# Designing a minibinder against a GspG-related protein

The target was a general secretion pathway GspG-related transmembrane protein from Burkholderiales, and the binder was a helical minibinder of 68 residues.

Target sequence: MLLGALGHQLRVGLEHIRDALDAYKRAVDTGEIQSPGTLSGYPPTLATLVNGVPSARDPDHHRLYFLRAIPRDPFAPASQTAEQTWAPRSYRSSAEAPQPGDDVYDVHSSSEEVGLDGRPYKQW

Starting binder sequence: MNKKAMEFLEENYEYAKNIFFSLPSYTREDIKEFLRLFFRLSDPSIKPTEEDIEALAEYLEKRLKRDA

This is the structural model for those sequences.
Amino acid sequence: MLLGALGHQLRVGLEHIRDALDAYKRAVDTGEIQSPGTLSGYPPTLATLVNGVPSARDPDHHRLYFLRAIPRDPFAPASQTAEQTWAPRSYRSSAEAPQPGDDVYDVHSSSEEVGLDGRPYKQW
Amino acid sequence: MNKKAMEFLEENYEYAKNIFFSLPSYTREDIKEFLRLFFRLSDPSIKPTEEDIEALAEYLEKRLKRDA
């Protein structure tokens, strides 16, 4: 059934992005990334996870990549690029009042649609 | 036939193709459900009737099979 499959796609996409954000932060905390571009150590954009950053431990400064491609939110308008489909939440903002900022700590769906369990997708 | 709906679907065919090609299987009813969601999310000013949805689904199903 389509809605169940799209809901699953949303959950998987969120999980992949969140895992990549955490891996980026760990690389900053361990010194593998020495110029993260943000005070929090989270990346400045989702595109940073795909484009990669130089490894401080690699003598040739080969890039570290954290995500092969930004997954698309299946409940976003068709006109948006994959990155545009996500609402970013900065490190300094709260879960209850998520706001964009200088970094990307988390992402959420921008959709007002609700899942089969009655929870709005933007709260996943 | 709703010409605005057909033109909008044609403009966004790659978006629809990517969704259905990622699924292990789908039915005509899945395509109709997608079309109802697609217009609601992407251009709510386009209000196809259920008769329009059936015609668009037939078109989209044929095109998806041709490109598979």

The site on the target comprised M1, the helical residues L2, L3, A5, L6 and Q9, and a loop surface formed by R72, F75 through S79, and E113. All structures and binding effects described here were computed rather than measured.

Each variant was built on the best design so far, called the current lead. The first lead was the starting design, which could not be placed on the target with confidence.

## The edges of the site: the A78 loop and the N-terminus

For this binder, T27S and S42N together were predicted to help binding. A defined complex emerged, in which N42 on the binder's second helix hydrogen-bonded to the backbone of target A78, while S27, in a binder loop, made no lasting contact. Asparagine reaches farther than serine, which may have allowed the bond, but neither mutation was tested alone. Both were carried forward.

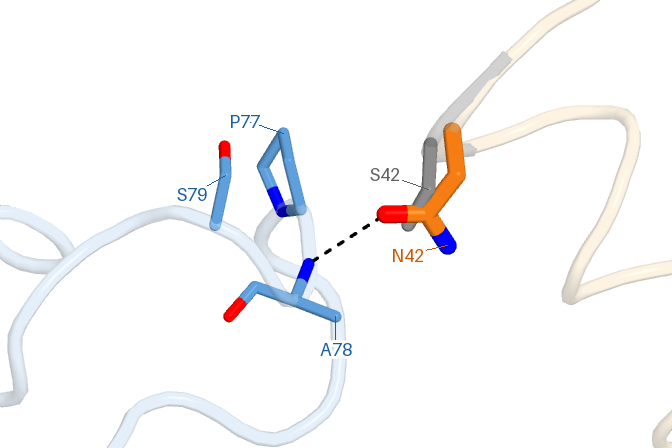
S42N is shown beside target P77, A78 and S79, with the old side chain in gray, the new one in orange and target residues in blue. In every panel, a dashed line is a polar contact in that particular model; some don't hold up in repeat predictions, and the text doesn't count them.

Our model suggested that D30M hindered recognition of the target. In the current lead, D30 on the second helix lay against target L2 and hydrogen-bonded to its backbone; with methionine, the binder's placement became uncertain. Exposed backbone NH groups at the start of a helix suit a carboxylate, and methionine probably could not fill that role. D30 stayed.

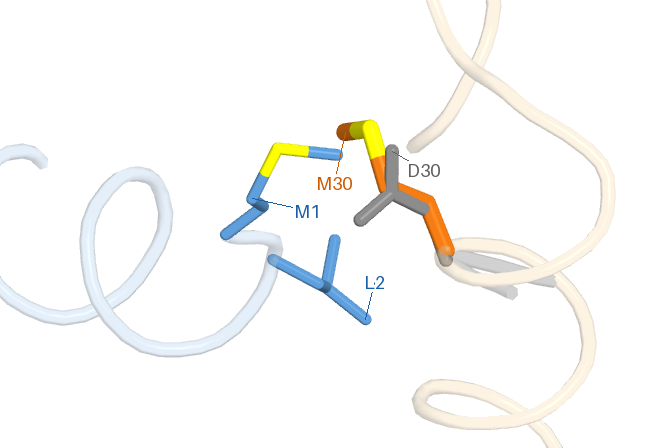
D30M is shown with target M1 and L2.

The L23T/E33Q mutant was expected to bind much less avidly than the current lead. Binder L23 had grazed target L2 and A5 from a loop, and E33 on the second helix had rested against target L2 and L3. The variant had no reliable binding mode and was dropped. A smaller hydrophobic surface, the lost charge or both could have been responsible.

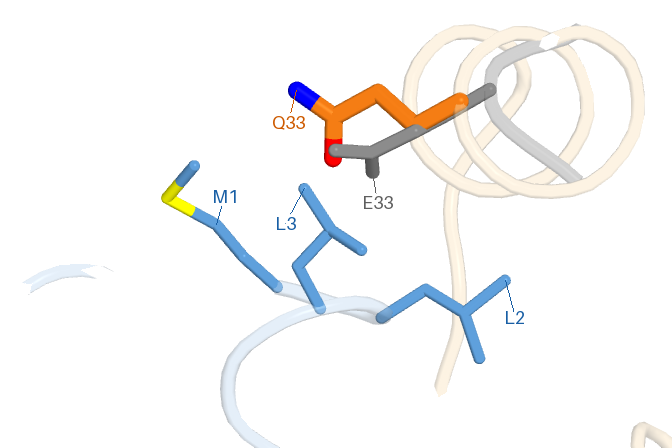
E33Q is shown with target M1, L2 and L3.

The pair Y15V and R40I was likely, by prediction, to be very detrimental to binding. Y15 on the binder's first helix had leaned on target A78, and R40 on the second had formed a salt bridge with target E113. Valine shortened one side chain and isoleucine removed the other's charge, so either may explain why no convincing complex remained. The lead was unchanged.

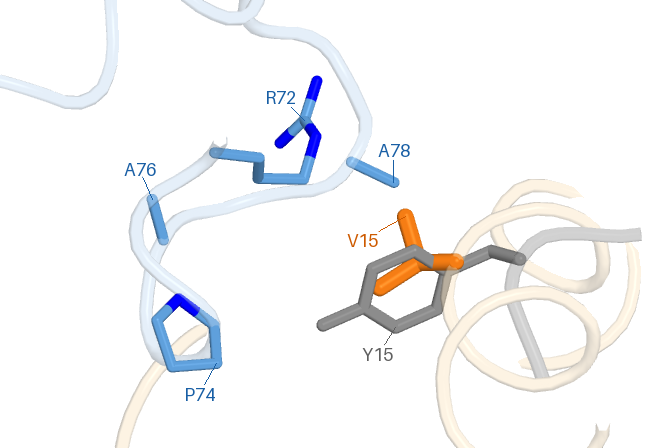
Y15V is shown with target R72, P74, A76 and A78.

Y15G alone was predicted to hinder binding severely. Glycine left no side chain to meet target A78, and the binder lost its defined position. Because glycine also destabilizes helices, the cost may have reflected both lost packing and a looser first helix. The lead kept Y15.

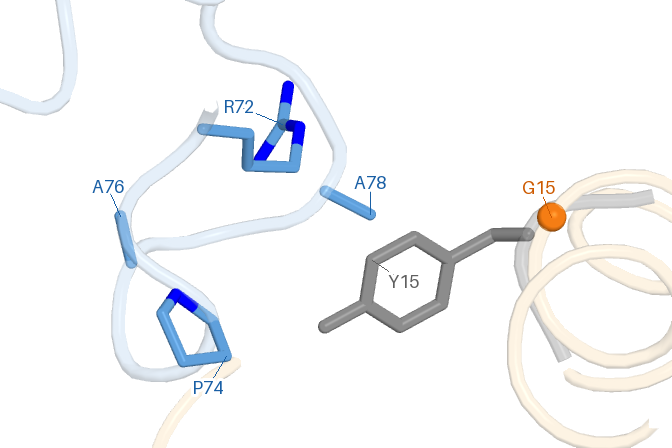
Y15G is shown laid onto the earlier design's pose, near target R72, P74, A76 and A78.

## Around target L2, F75 and P77

Our model suggested that F20L enhanced recognition of the target. This first-helix position only brushed target L2, before and after, but binder L23 now settled against that same residue. The benefit may therefore have been indirect, with the smaller side chain letting the neighbouring loop fit more closely. F20L joined the lead.

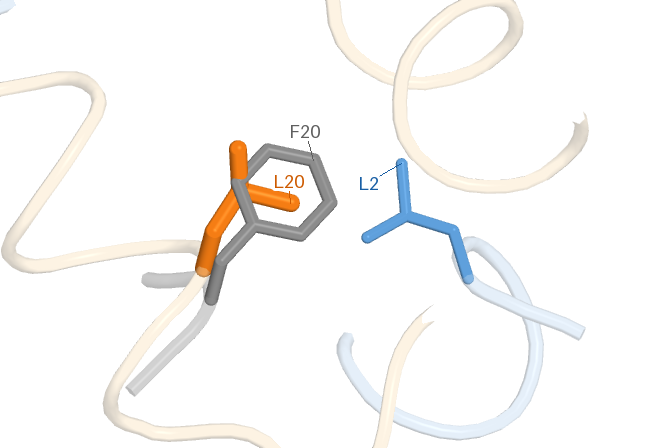
F20L is shown with target L2.

The N42Q mutant was expected to bind far less avidly than the current lead. Binder N42 had hydrogen-bonded to the backbone of target A78, whereas the variant could not be positioned reliably. Glutamine carries the same amide one carbon farther out, which suggested that reach mattered here, since a backbone partner has little freedom to adjust. N42 was retained.

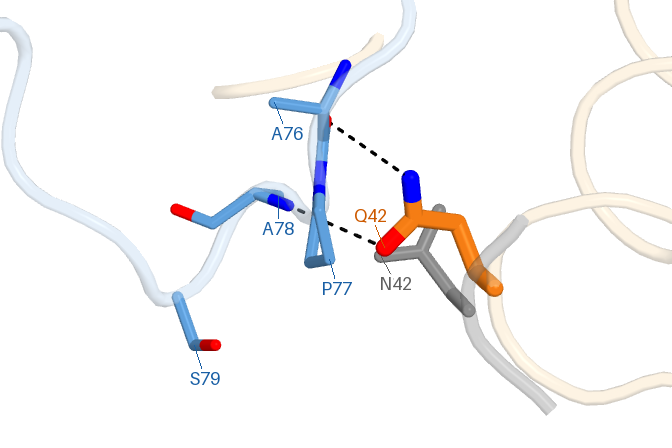
N42Q is shown with target A76, P77, A78 and S79.

Relative to the current lead, L37I was computed to be highly detrimental to binding. L37 on the binder's second helix had nestled against target F75 and E113, and the mutation left no dependable complex. Isoleucine matches leucine in size but branches closer to the backbone, so this spot appeared to need a particular shape. The variant was discarded.

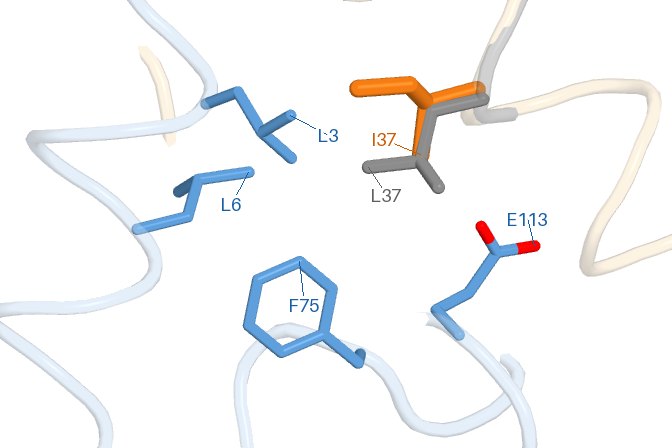
L37I is shown with target L3, L6, F75 and E113.

For this binder, L41T was predicted to help binding. Near the end of the second helix, leucine had contacted target F75, while threonine met target P77 instead. The shorter side chain may have sat more comfortably against this loop, where the proline ring offers a nonpolar surface. This variant became the current lead.

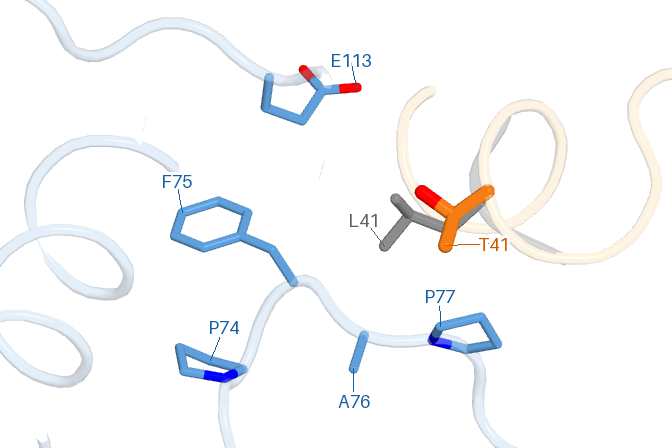
L41T is shown with target P74, F75, A76, P77 and E113.

## On and off the binding face

Our model suggested that F39Y had little effect on recognition of the target. Neither residue at this second-helix position made a persistent target contact, so the added hydroxyl presumably had no partner across the interface. The lead kept F39.

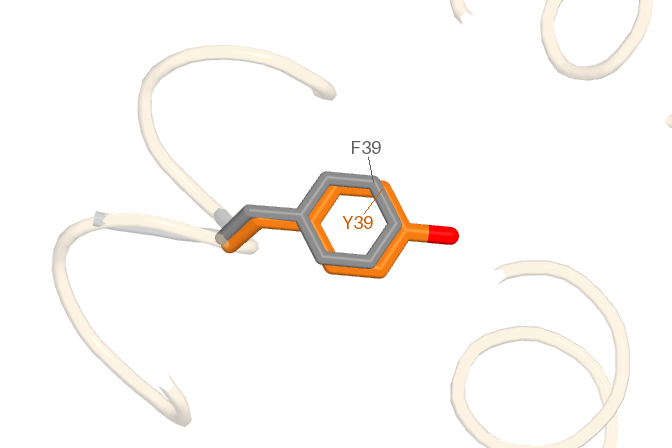
F39Y is shown with no target residue close enough to be drawn.

The Y15M/F34P mutant was expected to bind much less avidly than the current lead. Binder Y15 and F34 had lain against target A78 and L2, respectively, and without them no trustworthy arrangement emerged. Proline lacks the backbone NH that a helix needs and may have distorted the second helix, although its effect could not be separated from the methionine's. Neither was kept.

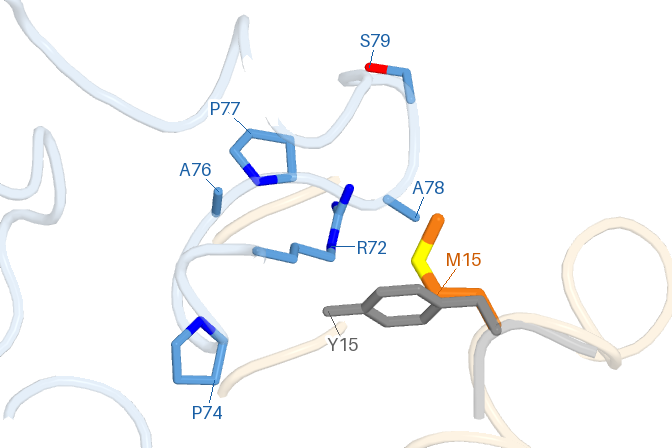
Y15M is shown laid onto the earlier design's pose, near target R72, P74 and A76 through S79.

Combining Y15V with E33I was likely, by prediction, to be strongly detrimental to binding. Binder V15 still met target A78 and also reached R72. Binder I33 stayed against target L2 but lost the glutamate's hydrogen bond to that residue's backbone and its contact with L3. Elsewhere, binder N12 gained contact with target A78, and binder L23 shifted from target L2 to A5. The new packing apparently did not offset a weaker hold on the N-terminus, though either mutation could have contributed. The lead stood.

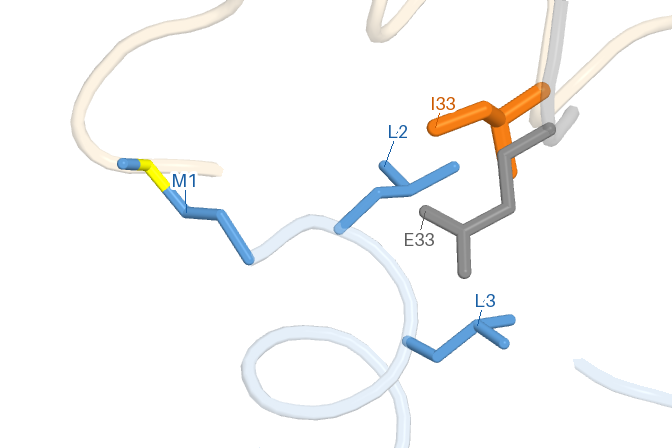
E33I is shown with target M1, L2 and L3.

E61D was predicted to be roughly binding-neutral. This position lay on the binder's third helix and had no stable contact with the target in either form. Shortening an acidic side chain there probably left the interface undisturbed, and the mutation was not adopted.

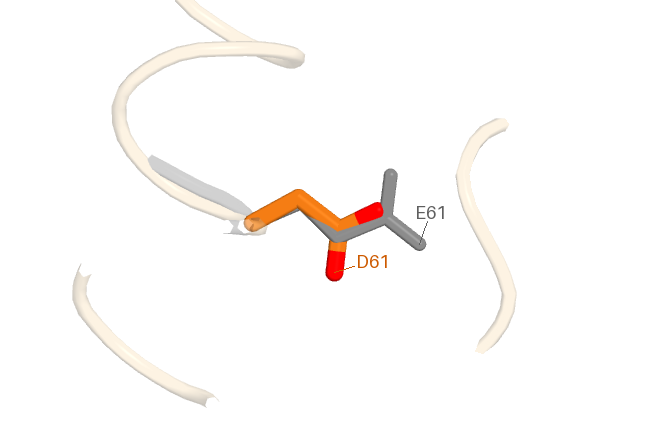
E61D is shown with no target residue near enough to appear.

## The target's N-terminal helix and the loop beside it

Our model suggested that D30F greatly hindered recognition of the target. Binder D30 had supplied both packing and a backbone hydrogen bond at target L2, and the variant had no well-defined placement. Like methionine, phenylalanine could not stand in for the carboxylate, and its rigid ring may also have crowded the site. The lead again kept D30.

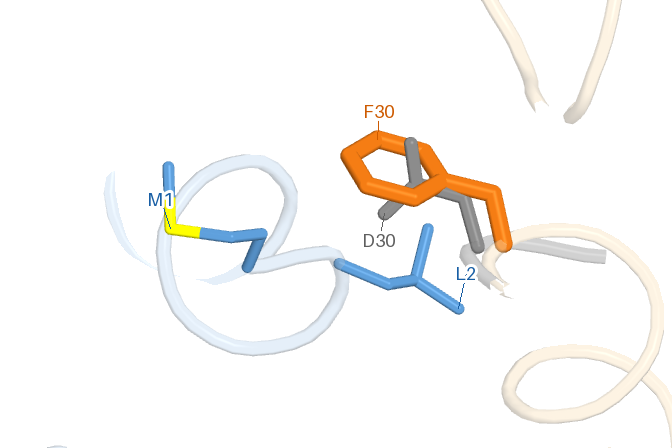
D30F is shown with target M1 and L2.

The Y15F/I19T mutant was expected to bind more avidly than the current lead. On the binder's first helix, F15 preserved the contact with target A78, suggesting that the tyrosine hydroxyl was dispensable. T19 only skimmed target L6, against which isoleucine had packed. These contacts did not explain the gain, and neither mutation could be credited alone. Both entered the lead.

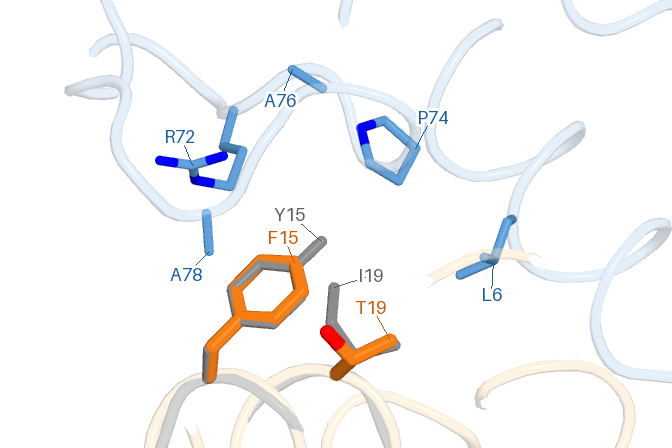
Y15F and I19T are shown with target L6, R72, P74, A76 and A78.

Relative to the current lead, T41I was computed to be about neutral for binding. Isoleucine kept threonine's contact with target P77 and added one with F75, but binder N42 lost the packing it had by then made against P77. The gain and loss may have cancelled, and T41 stayed.

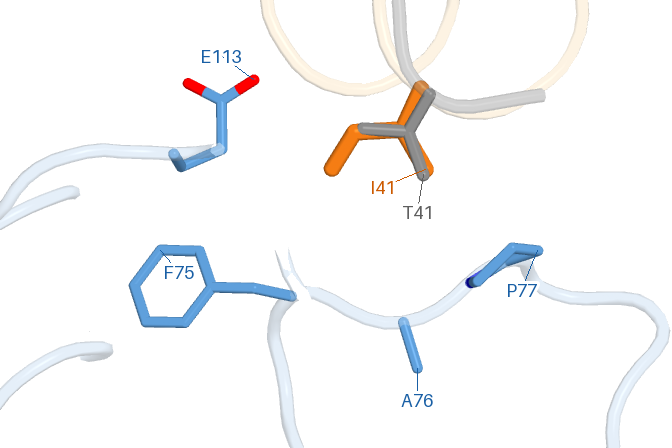
T41I is shown with target F75, A76, P77 and E113.

For this binder, L23Y was predicted to hinder binding greatly. Leucine in this loop had rested on target L2, while tyrosine reached L2, A5 and L6 and hydrogen-bonded to target Q9. Binder S22, however, lost its own hydrogen bond to Q9. The larger ring may have displaced a better arrangement, but the contacts alone did not account for so large a setback. L23 was retained.

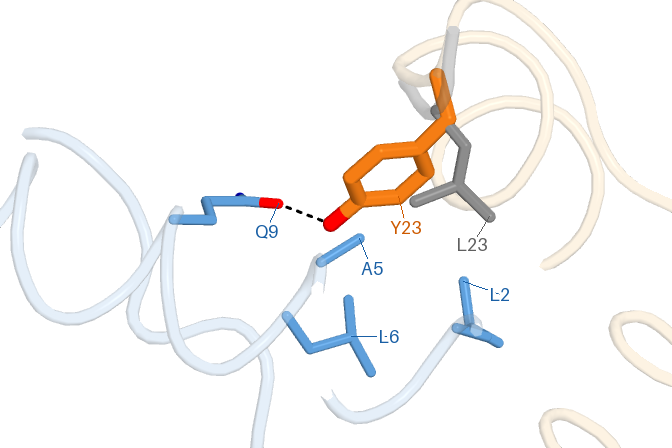
L23Y is shown with target L2, A5, L6 and Q9.

## The whole interface

The best design overall was the lead established by Y15F and I19T, which also carried F20L, T27S, L41T and S42N. It was predicted to bind far better than the starting design, and its interface was modelled with confidence.

Final binder sequence: MNKKAMEFLEENYEFAKNTLFSLPSYSREDIKEFLRLFFRTNDPSIKPTEEDIEALAEYLEKRLKRDA

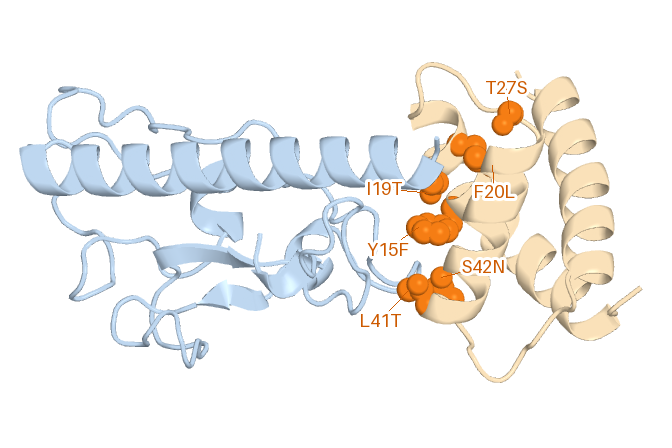
The final complex is shown with the target in pale blue, the binder in pale orange and the side chains that differ from the start as orange spheres.

The predictions favored a binder that held both the target's N-terminal helix and its loop surface. At the helix, they favored acidic residues at binder positions 30 and 33, hydrogen-bonded to the backbone of target L2, with hydrophobic binder L23 and F34 packed around that leucine. Binder S22 added a hydrogen bond to target Q9, and leucine was preferred to phenylalanine at nearby binder position 20.

On the loop side, the favored binder offered an aromatic ring at position 15 to target A78, leucine at 37 to target F75 and E113, and arginine at 40 for the salt bridge with E113. Threonine or isoleucine at 41 served about equally against target P77, while asparagine at 42 reached the backbone of target A78. The case for binder E33, F34 and R40 was less direct, because each was changed only alongside another residue.

The predictions argued against hydrophobic replacements for binder D30, glycine at 15 and a bulky tyrosine at 23, and even against the conservative-looking L37I and N42Q. Mild changes away from the interface made little difference. Overall, they favored side chains of suitable length, shape and polarity over those that simply touched more of the target.